Interviewer: What is the target?

Designer: Part or all of a bacterial type I site-specific deoxyribonuclease, and the binder is a nanobody.

Interviewer: Here are the sequences, each numbered consecutively, with no antibody numbering scheme.

Target: MSPAAAPPATAAGPLTVALRLVADRIPRLRIQEGRISEQDTKRILITPAVEALGWDILDIDKVRNEYRHNSADNPVDYALFLNRSPVLFVEAKPLGHSLNDRKWIVQTINYANAAGVDWCVLTNGAEWRIYI

Starting nanobody: QVQLQESGGGLVQAGGSLRLSCAASGSISSLKNTGWYRQAPGKQREFVAISIGSLTYYAGSVKGRFTISRDNAKNTVYLQMNSLEPEDTAVYYCNVILNGQAYWGQGTQVTVSA

Folding the sequences together gives this model.
């Protein structure tokens, strides 16, 4: 067993490496006839990125898709949980979709406020925007 | 809080094999993002193998020779290293990412003699 100190800092930490590996899929998808569907974007880019951040997508207590905090809400694409409470909502758009208009996240922000969720994310798989 | 304990390093002749283990303990719910990194003398730390969900990724220099695996029941991550070369000599570090946080082991020395 080595008595050495913790590993030295690198230019790319493990989160960055993991997300880079998912992002390497993007150029090939863009070449294949432009943009892909929202469902394909979720499957190929967004869900793997959530997994890369260490969330167990198969654990219903940690990650829910199409989540409604209140039964009358429209669903959010992803809700991430800690200690049985939602902590992050994610709204997905197709890979080729521009994220520049705030209208794409407004409903999700309203749902997050009502649920006590501090963080919302809007993403098309290539670009990730964080709202507080 | 997660604690990682590596084992399985040592001295081996070129062409040999070693299996590294990384036992995770503490407040761990799953091993969905796990990996191995290494640092050779005088070099920056580099990734070796990463397992994310059902997908695995390898550095080009180890692809086909090294295999990452895990046993979720034992909260243990493995690195099977075959056809070892002197250039594989390094301190090997286990890494787990859980709920957005990265956890590291203390490292285990692997030395491959010609």
């Amino acid at each position: 067993m080595s008595p050495a100190a913790a590993p030295p800092a690198t230019a790319a930490g493990p989160l960055t490496v993991a997300l880079r590996l998912v992002a390497d899929r993007i150029p090939r998808l863009r070449i294949q006839e432009g943009r892909i569907s929202e469902q394909d974007t979720k499957r190929i880019l967004i869900t793997p990125a959530v997994e890369a951040l260490g969330w167990d997508i198969l654990d219903i207590d940690k990650v829910r898709n199409e989540y409604r905090h209140n039964s009358a809400d429209n669903p959010v694409d992803y809700a991430l949980f800690l200690n049985r409470s939602p902590v992050l909502f994610v709204e997905a758009k197709p890979l080729g979709h521009s994220l520049n208009d705030r209208k794409w996240i407004v409903q999700t922000i309203n749902y997050a406020n009502a649920a006590g969720v501090d963080w919302c994310v809007l993403t098309n798989g290539a670009e990730w925007r964080i709202y507080i | 809080q997660v604690q990682l304990q590596e084992s399985g390093g040592g001295l081996v002749q070129a062409g040999g094999s070693l299996r590294l283990s990384c036992a995770a303990s503490g407040s761990i719910s799953s091993l969905k993002n796990t990996g191995w990194y290494r640092q050779a003398p005088g070099k920056q730390r580099e990734f070796v193998a990463i397992s994310i969900g059902s997908l695995t990724y390898y550095a080009g220099s180890v692809k086909g020779r090294f295999t990452i695996s895990r046993d979720n029941a034992k909260n243990t991550v493995y690195l099977q290293m075959n056809s070892l070369e002197p250039e594989d000599t390094a301190v090997y570090y286990c890494n787990v990412i859980l709920n957005g946080q990265a956890y590291w082991g203390q490292g285990t020395q692997v030395t491959v003699s010609a």

Where is the site?

Designer: It spans the target's helical stretches P14 to R25 and E51 to L53, plus neighboring loops and strands. Every structure and binding verdict here is computed, not measured.

Interviewer: Mutations always refer to the nanobody. In CDR2, I52 rests against target A18, E51 and A52, while CDR3's G100 makes a backbone hydrogen bond with target L53. Is I52F/G100R a predicted gain, loss or wash?

Designer: A loss, with no reliable pose. Either larger side chain might fit badly, but their effects can't be separated. The starting design remains the current lead.

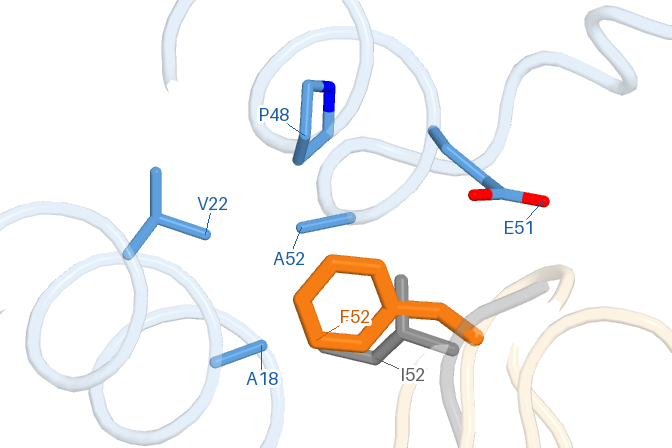
I52F near target A18, E51 and A52, with the old side chain gray, the new one orange and target residues blue. Here and below, any dashes link polar atoms that lie close in one sampled model; the text counts only contacts that most of the models share.

Interviewer: L98 in CDR3 only grazes target L53 and G54. Does L98F enhance predicted binding?

Designer: No, it is essentially unaltered, so leucine stays. The pose is too uncertain to show what the ring does.

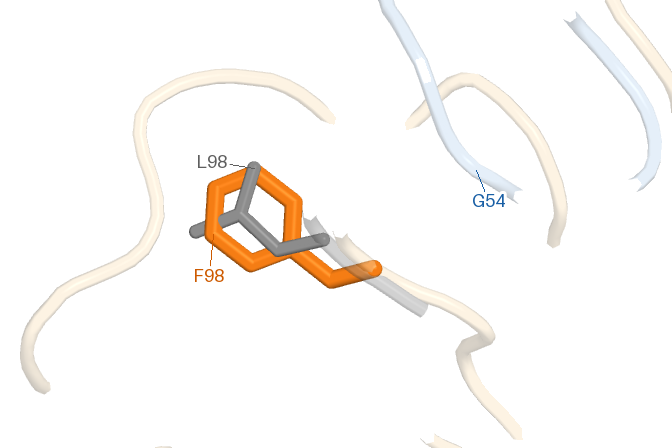
L98F beside target G54.

Interviewer: N99 in CDR3 lies against target W55 and L82 and shares a backbone hydrogen bond with G54. Does N99F compromise predicted recognition?

Designer: No, recognition improves greatly, making this the current lead. Phenylalanine contacts W55, L82 and now K62. An aromatic ring probably suits this largely nonpolar patch better than a polar amide.

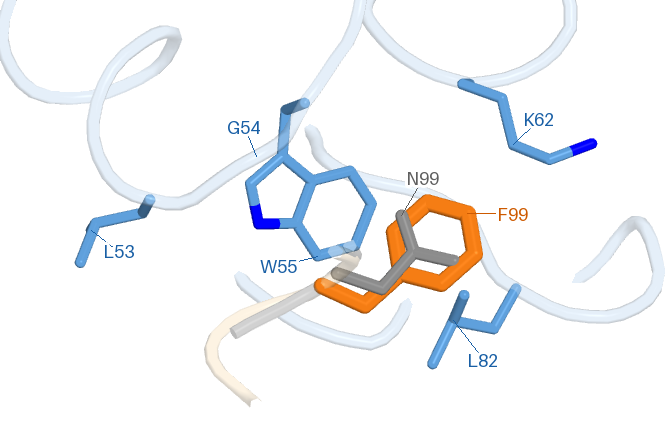
N99F among target W55, K62 and L82.

Interviewer: CDR3's N95 touches target P14, and G100 has its backbone bond to target L53. Should N95S/G100K make the nanobody bind better?

Designer: No, predicted binding is far worse, with no dependable pose, so the pair is dropped. Both variants with a positive charge at 100 fare poorly, but each includes another mutation.

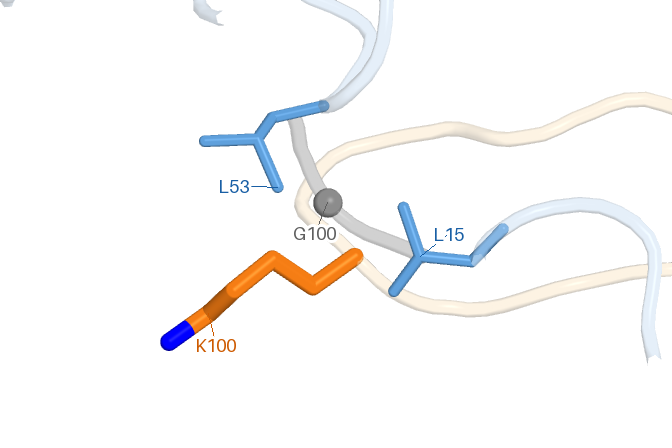
G100K near target L15 and L53.

Interviewer: F99 sits against target W55, K62 and L82. Does predicted binding rise after F99K?

Designer: No, it falls sharply, and no trustworthy pose emerges. Lysine plausibly sacrifices the ring's packing while bringing positive charge near K62. Phenylalanine stays.

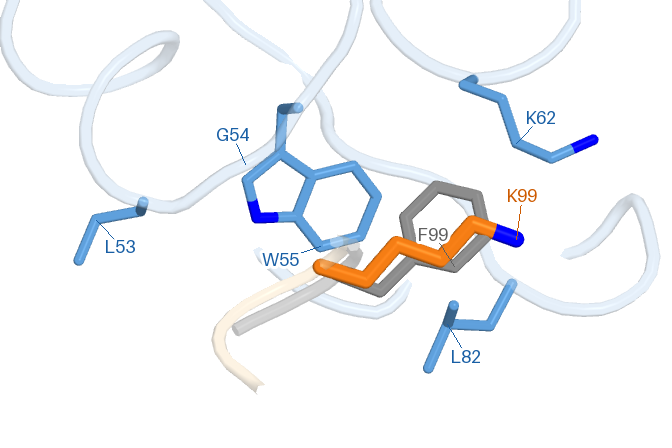
F99K near target W55, K62 and L82.

Interviewer: The nanobody's L55, in CDR2, just brushes target R25. Predicted gain, loss or wash for L55V?

Designer: A gain, and it joins N99F in the current lead. Valine also just brushes R25, while nanobody S30 picks up contact with target D56. These contacts don't clearly explain the improvement.

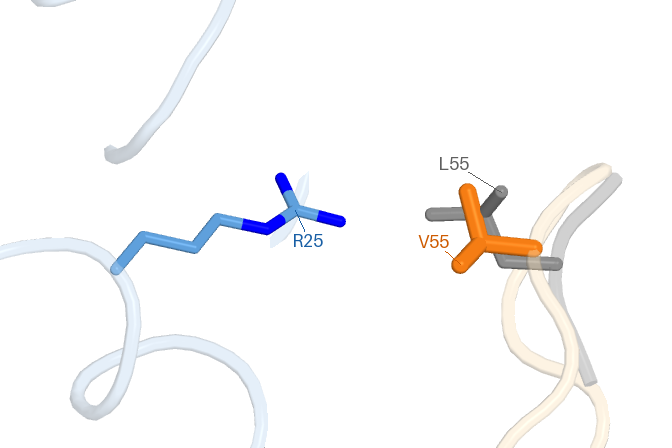
L55V beside target R25.

Interviewer: I52 contacts target A18, E51 and A52. Is modelled binding enhanced by I52V?

Designer: No, it is diminished, so isoleucine stays. Valine keeps E51 and A52 but loses A18, which nanobody I50 now touches, and S30 leaves target D56. Being one carbon smaller, valine probably underfills the space.

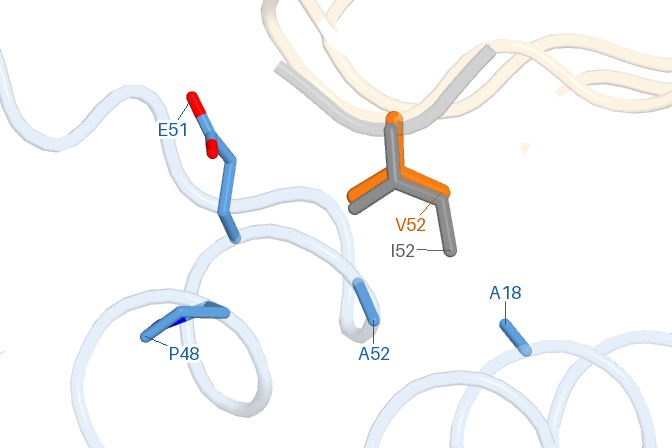
I52V near target A18, E51 and A52.

Interviewer: L98 skims target L53 and G54. Does L98M compromise modelled recognition?

Designer: Yes, recognition suffers, and leucine is retained. Methionine skims the same residues, so the contacts offer no explanation.

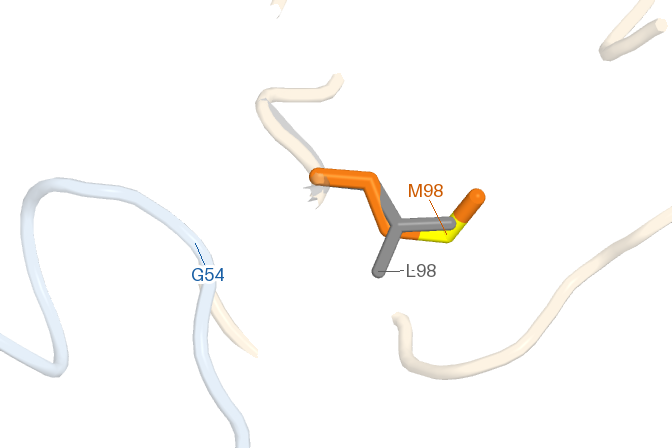
L98M beside target G54.

Interviewer: CDR3's I97 nestles against target P14, L15 and L53. Is I97Y expected to bind better?

Designer: No, much worse, and the model finds no convincing pose. Tyrosine may be too bulky and polar for this hydrophobic spot. We keep isoleucine.

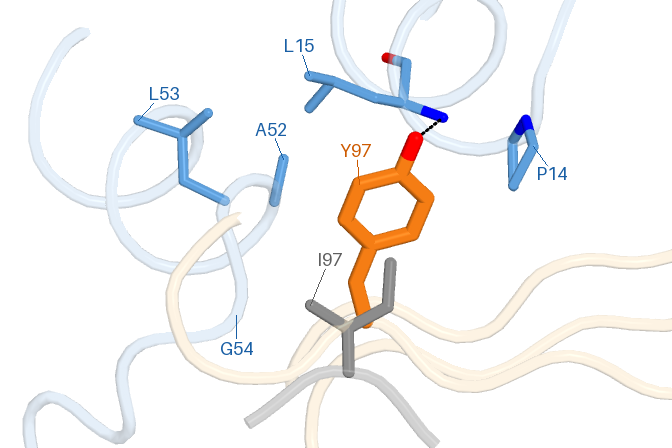
I97Y near target P14, L15 and L53.

Interviewer: A102 in CDR3 hardly reaches target P14. Does computed binding rise with A102V?

Designer: No, it stays about flat, and alanine remains. Valine packs against P14 and L15, and nanobody I50 trades target L21 for A18. However, S30 loses target D56, and Y57 loses its hydrogen bond to target R25. The gains and losses may cancel.

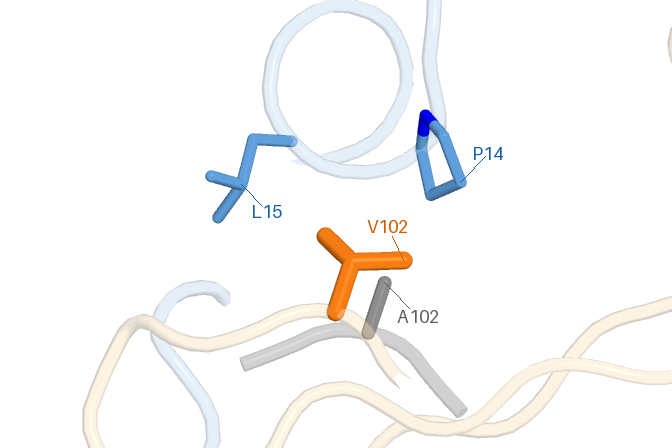
A102V beside target P14 and L15.

Interviewer: F99 covers target W55, K62 and L82, with a backbone bond to G54. Is F99G a predicted gain, loss or wash?

Designer: A large loss, so it is discarded. The backbone bond survives, but all three packing contacts vanish, suggesting that the ring supplies much of the grip.

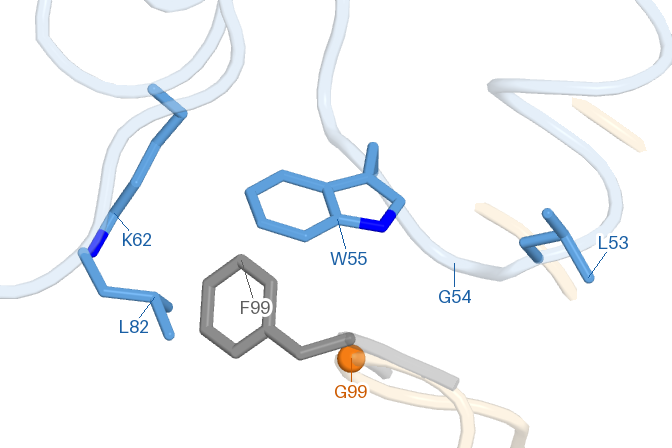
F99G near target G54, W55, K62 and L82.

Interviewer: CDR2's Y57 leans on target L21 and hydrogen-bonds to R25. Does Y57F enhance predicted binding?

Designer: No, it is diminished, and tyrosine stays. The ring still meets L21, and framework Q44 gains contact with target T10, but the R25 bond disappears with the hydroxyl. That is the likely cost.

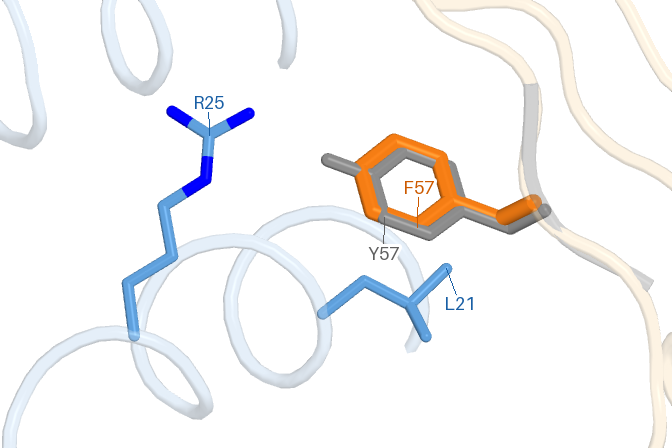
Y57F beside target L21 and R25.

Interviewer: I52 meets target A18, E51 and A52, while L98 grazes target L53 and G54. Does I52L/L98F compromise predicted recognition?

Designer: Yes, severely, so neither is kept. L52 retains only A52, and F98 still only grazes its neighbors. Since L98F alone is roughly neutral in the starting design, I suspect leucine's different branching at 52, though that mutation isn't tested alone.

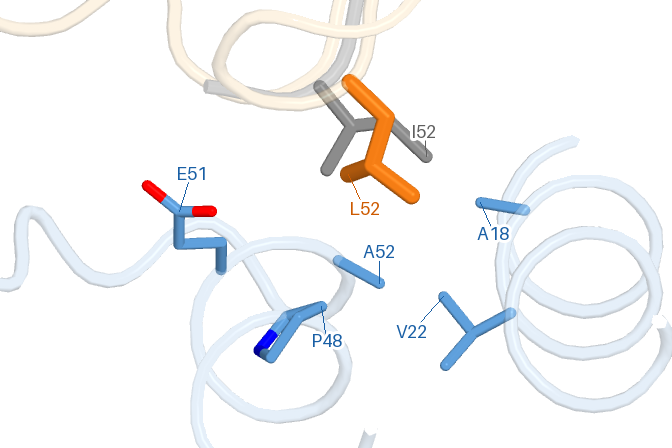
I52L near target A18, E51 and A52.

Interviewer: CDR1's S30 touches and hydrogen-bonds to target D56, and L98 still skims target L53 and G54. Should S30E/L98D bind better?

Designer: No, predicted binding is far worse, and the current lead stands. E30 has no stable contact, while D98 remains peripheral. F99's backbone bond shifts from target G54 to L53, and A102 settles against target P14. Added negative charge may repel D56, but neither mutation can be singled out.

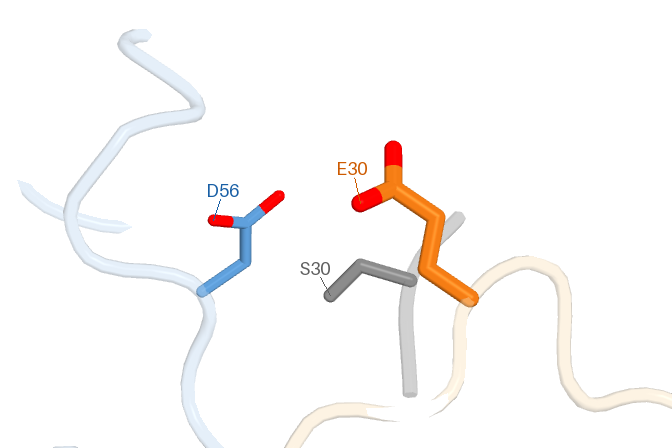
S30E near target D56.

Interviewer: CDR1's S29 brushes target D59, and G100 bonds to target L53 through its backbone. Does predicted binding rise after S29T/G100F?

Designer: Yes, it rises, and both are carried forward. T29 has no lasting contact. F100 keeps the backbone bond and packs against target L53, W55, L80 and L88. Nanobody N33 gains a hydrogen bond to target E51's backbone, I97 reaches target G54, and A102 meets target P14, though S30 loses its packing on target D56. Covering that hydrophobic patch is a plausible reason, but the two mutations aren't separated.

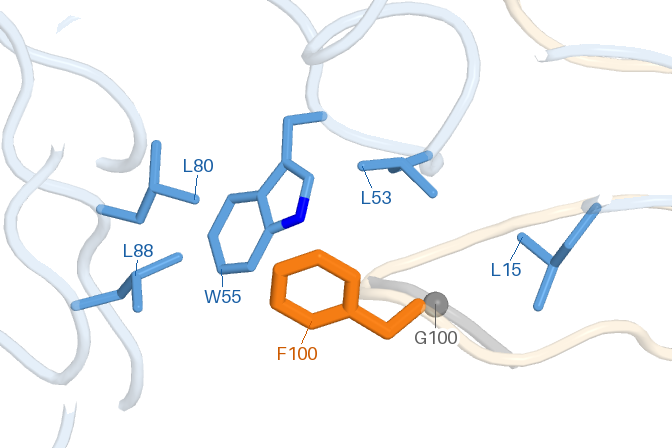
G100F among target L53, W55, L80 and L88.

Interviewer: Which design is best overall?

Designer: S29T/L55V/N99F/G100F, which has a confidently modelled interface and far better predicted binding than the start.

Final nanobody: QVQLQESGGGLVQAGGSLRLSCAASGSITSLKNTGWYRQAPGKQREFVAISIGSVTYYAGSVKGRFTISRDNAKNTVYLQMNSLEPEDTAVYYCNVILFFQAYWGQGTQVTVSA

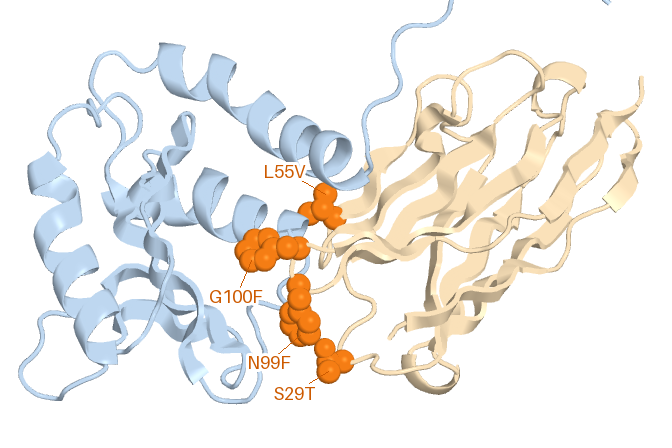
The final complex, with the target pale blue, the nanobody pale orange and side chains that differ from the start as orange spheres.

Interviewer: What does this target want from a binder?

Designer: The predictions favor a hydrophobic CDR3 whose backbone bonds to target L53 and G54. They support phenylalanine at 99 against target W55, K62 and L82, and more tentatively at 100, reaching L80 and L88. Isoleucine suits 97, against target P14, L15 and L53, and also 52, against A18, E51 and A52. Tyrosine at 57 offers both a ring for target L21 and a hydroxyl for R25, and valine beats leucine at 55 for unclear reasons. Nanobody K32's salt bridge to target D56 appears in both the starting and final designs, though it is untested.

The predictions disfavor lysine or glycine at 99, tyrosine at 97, methionine at 98, valine at 52 and removing Y57's hydroxyl. Paired mutations also suggest caution with leucine or phenylalanine at 52, positive charge at 100, serine at 95, and acidic residues at 30 and 98.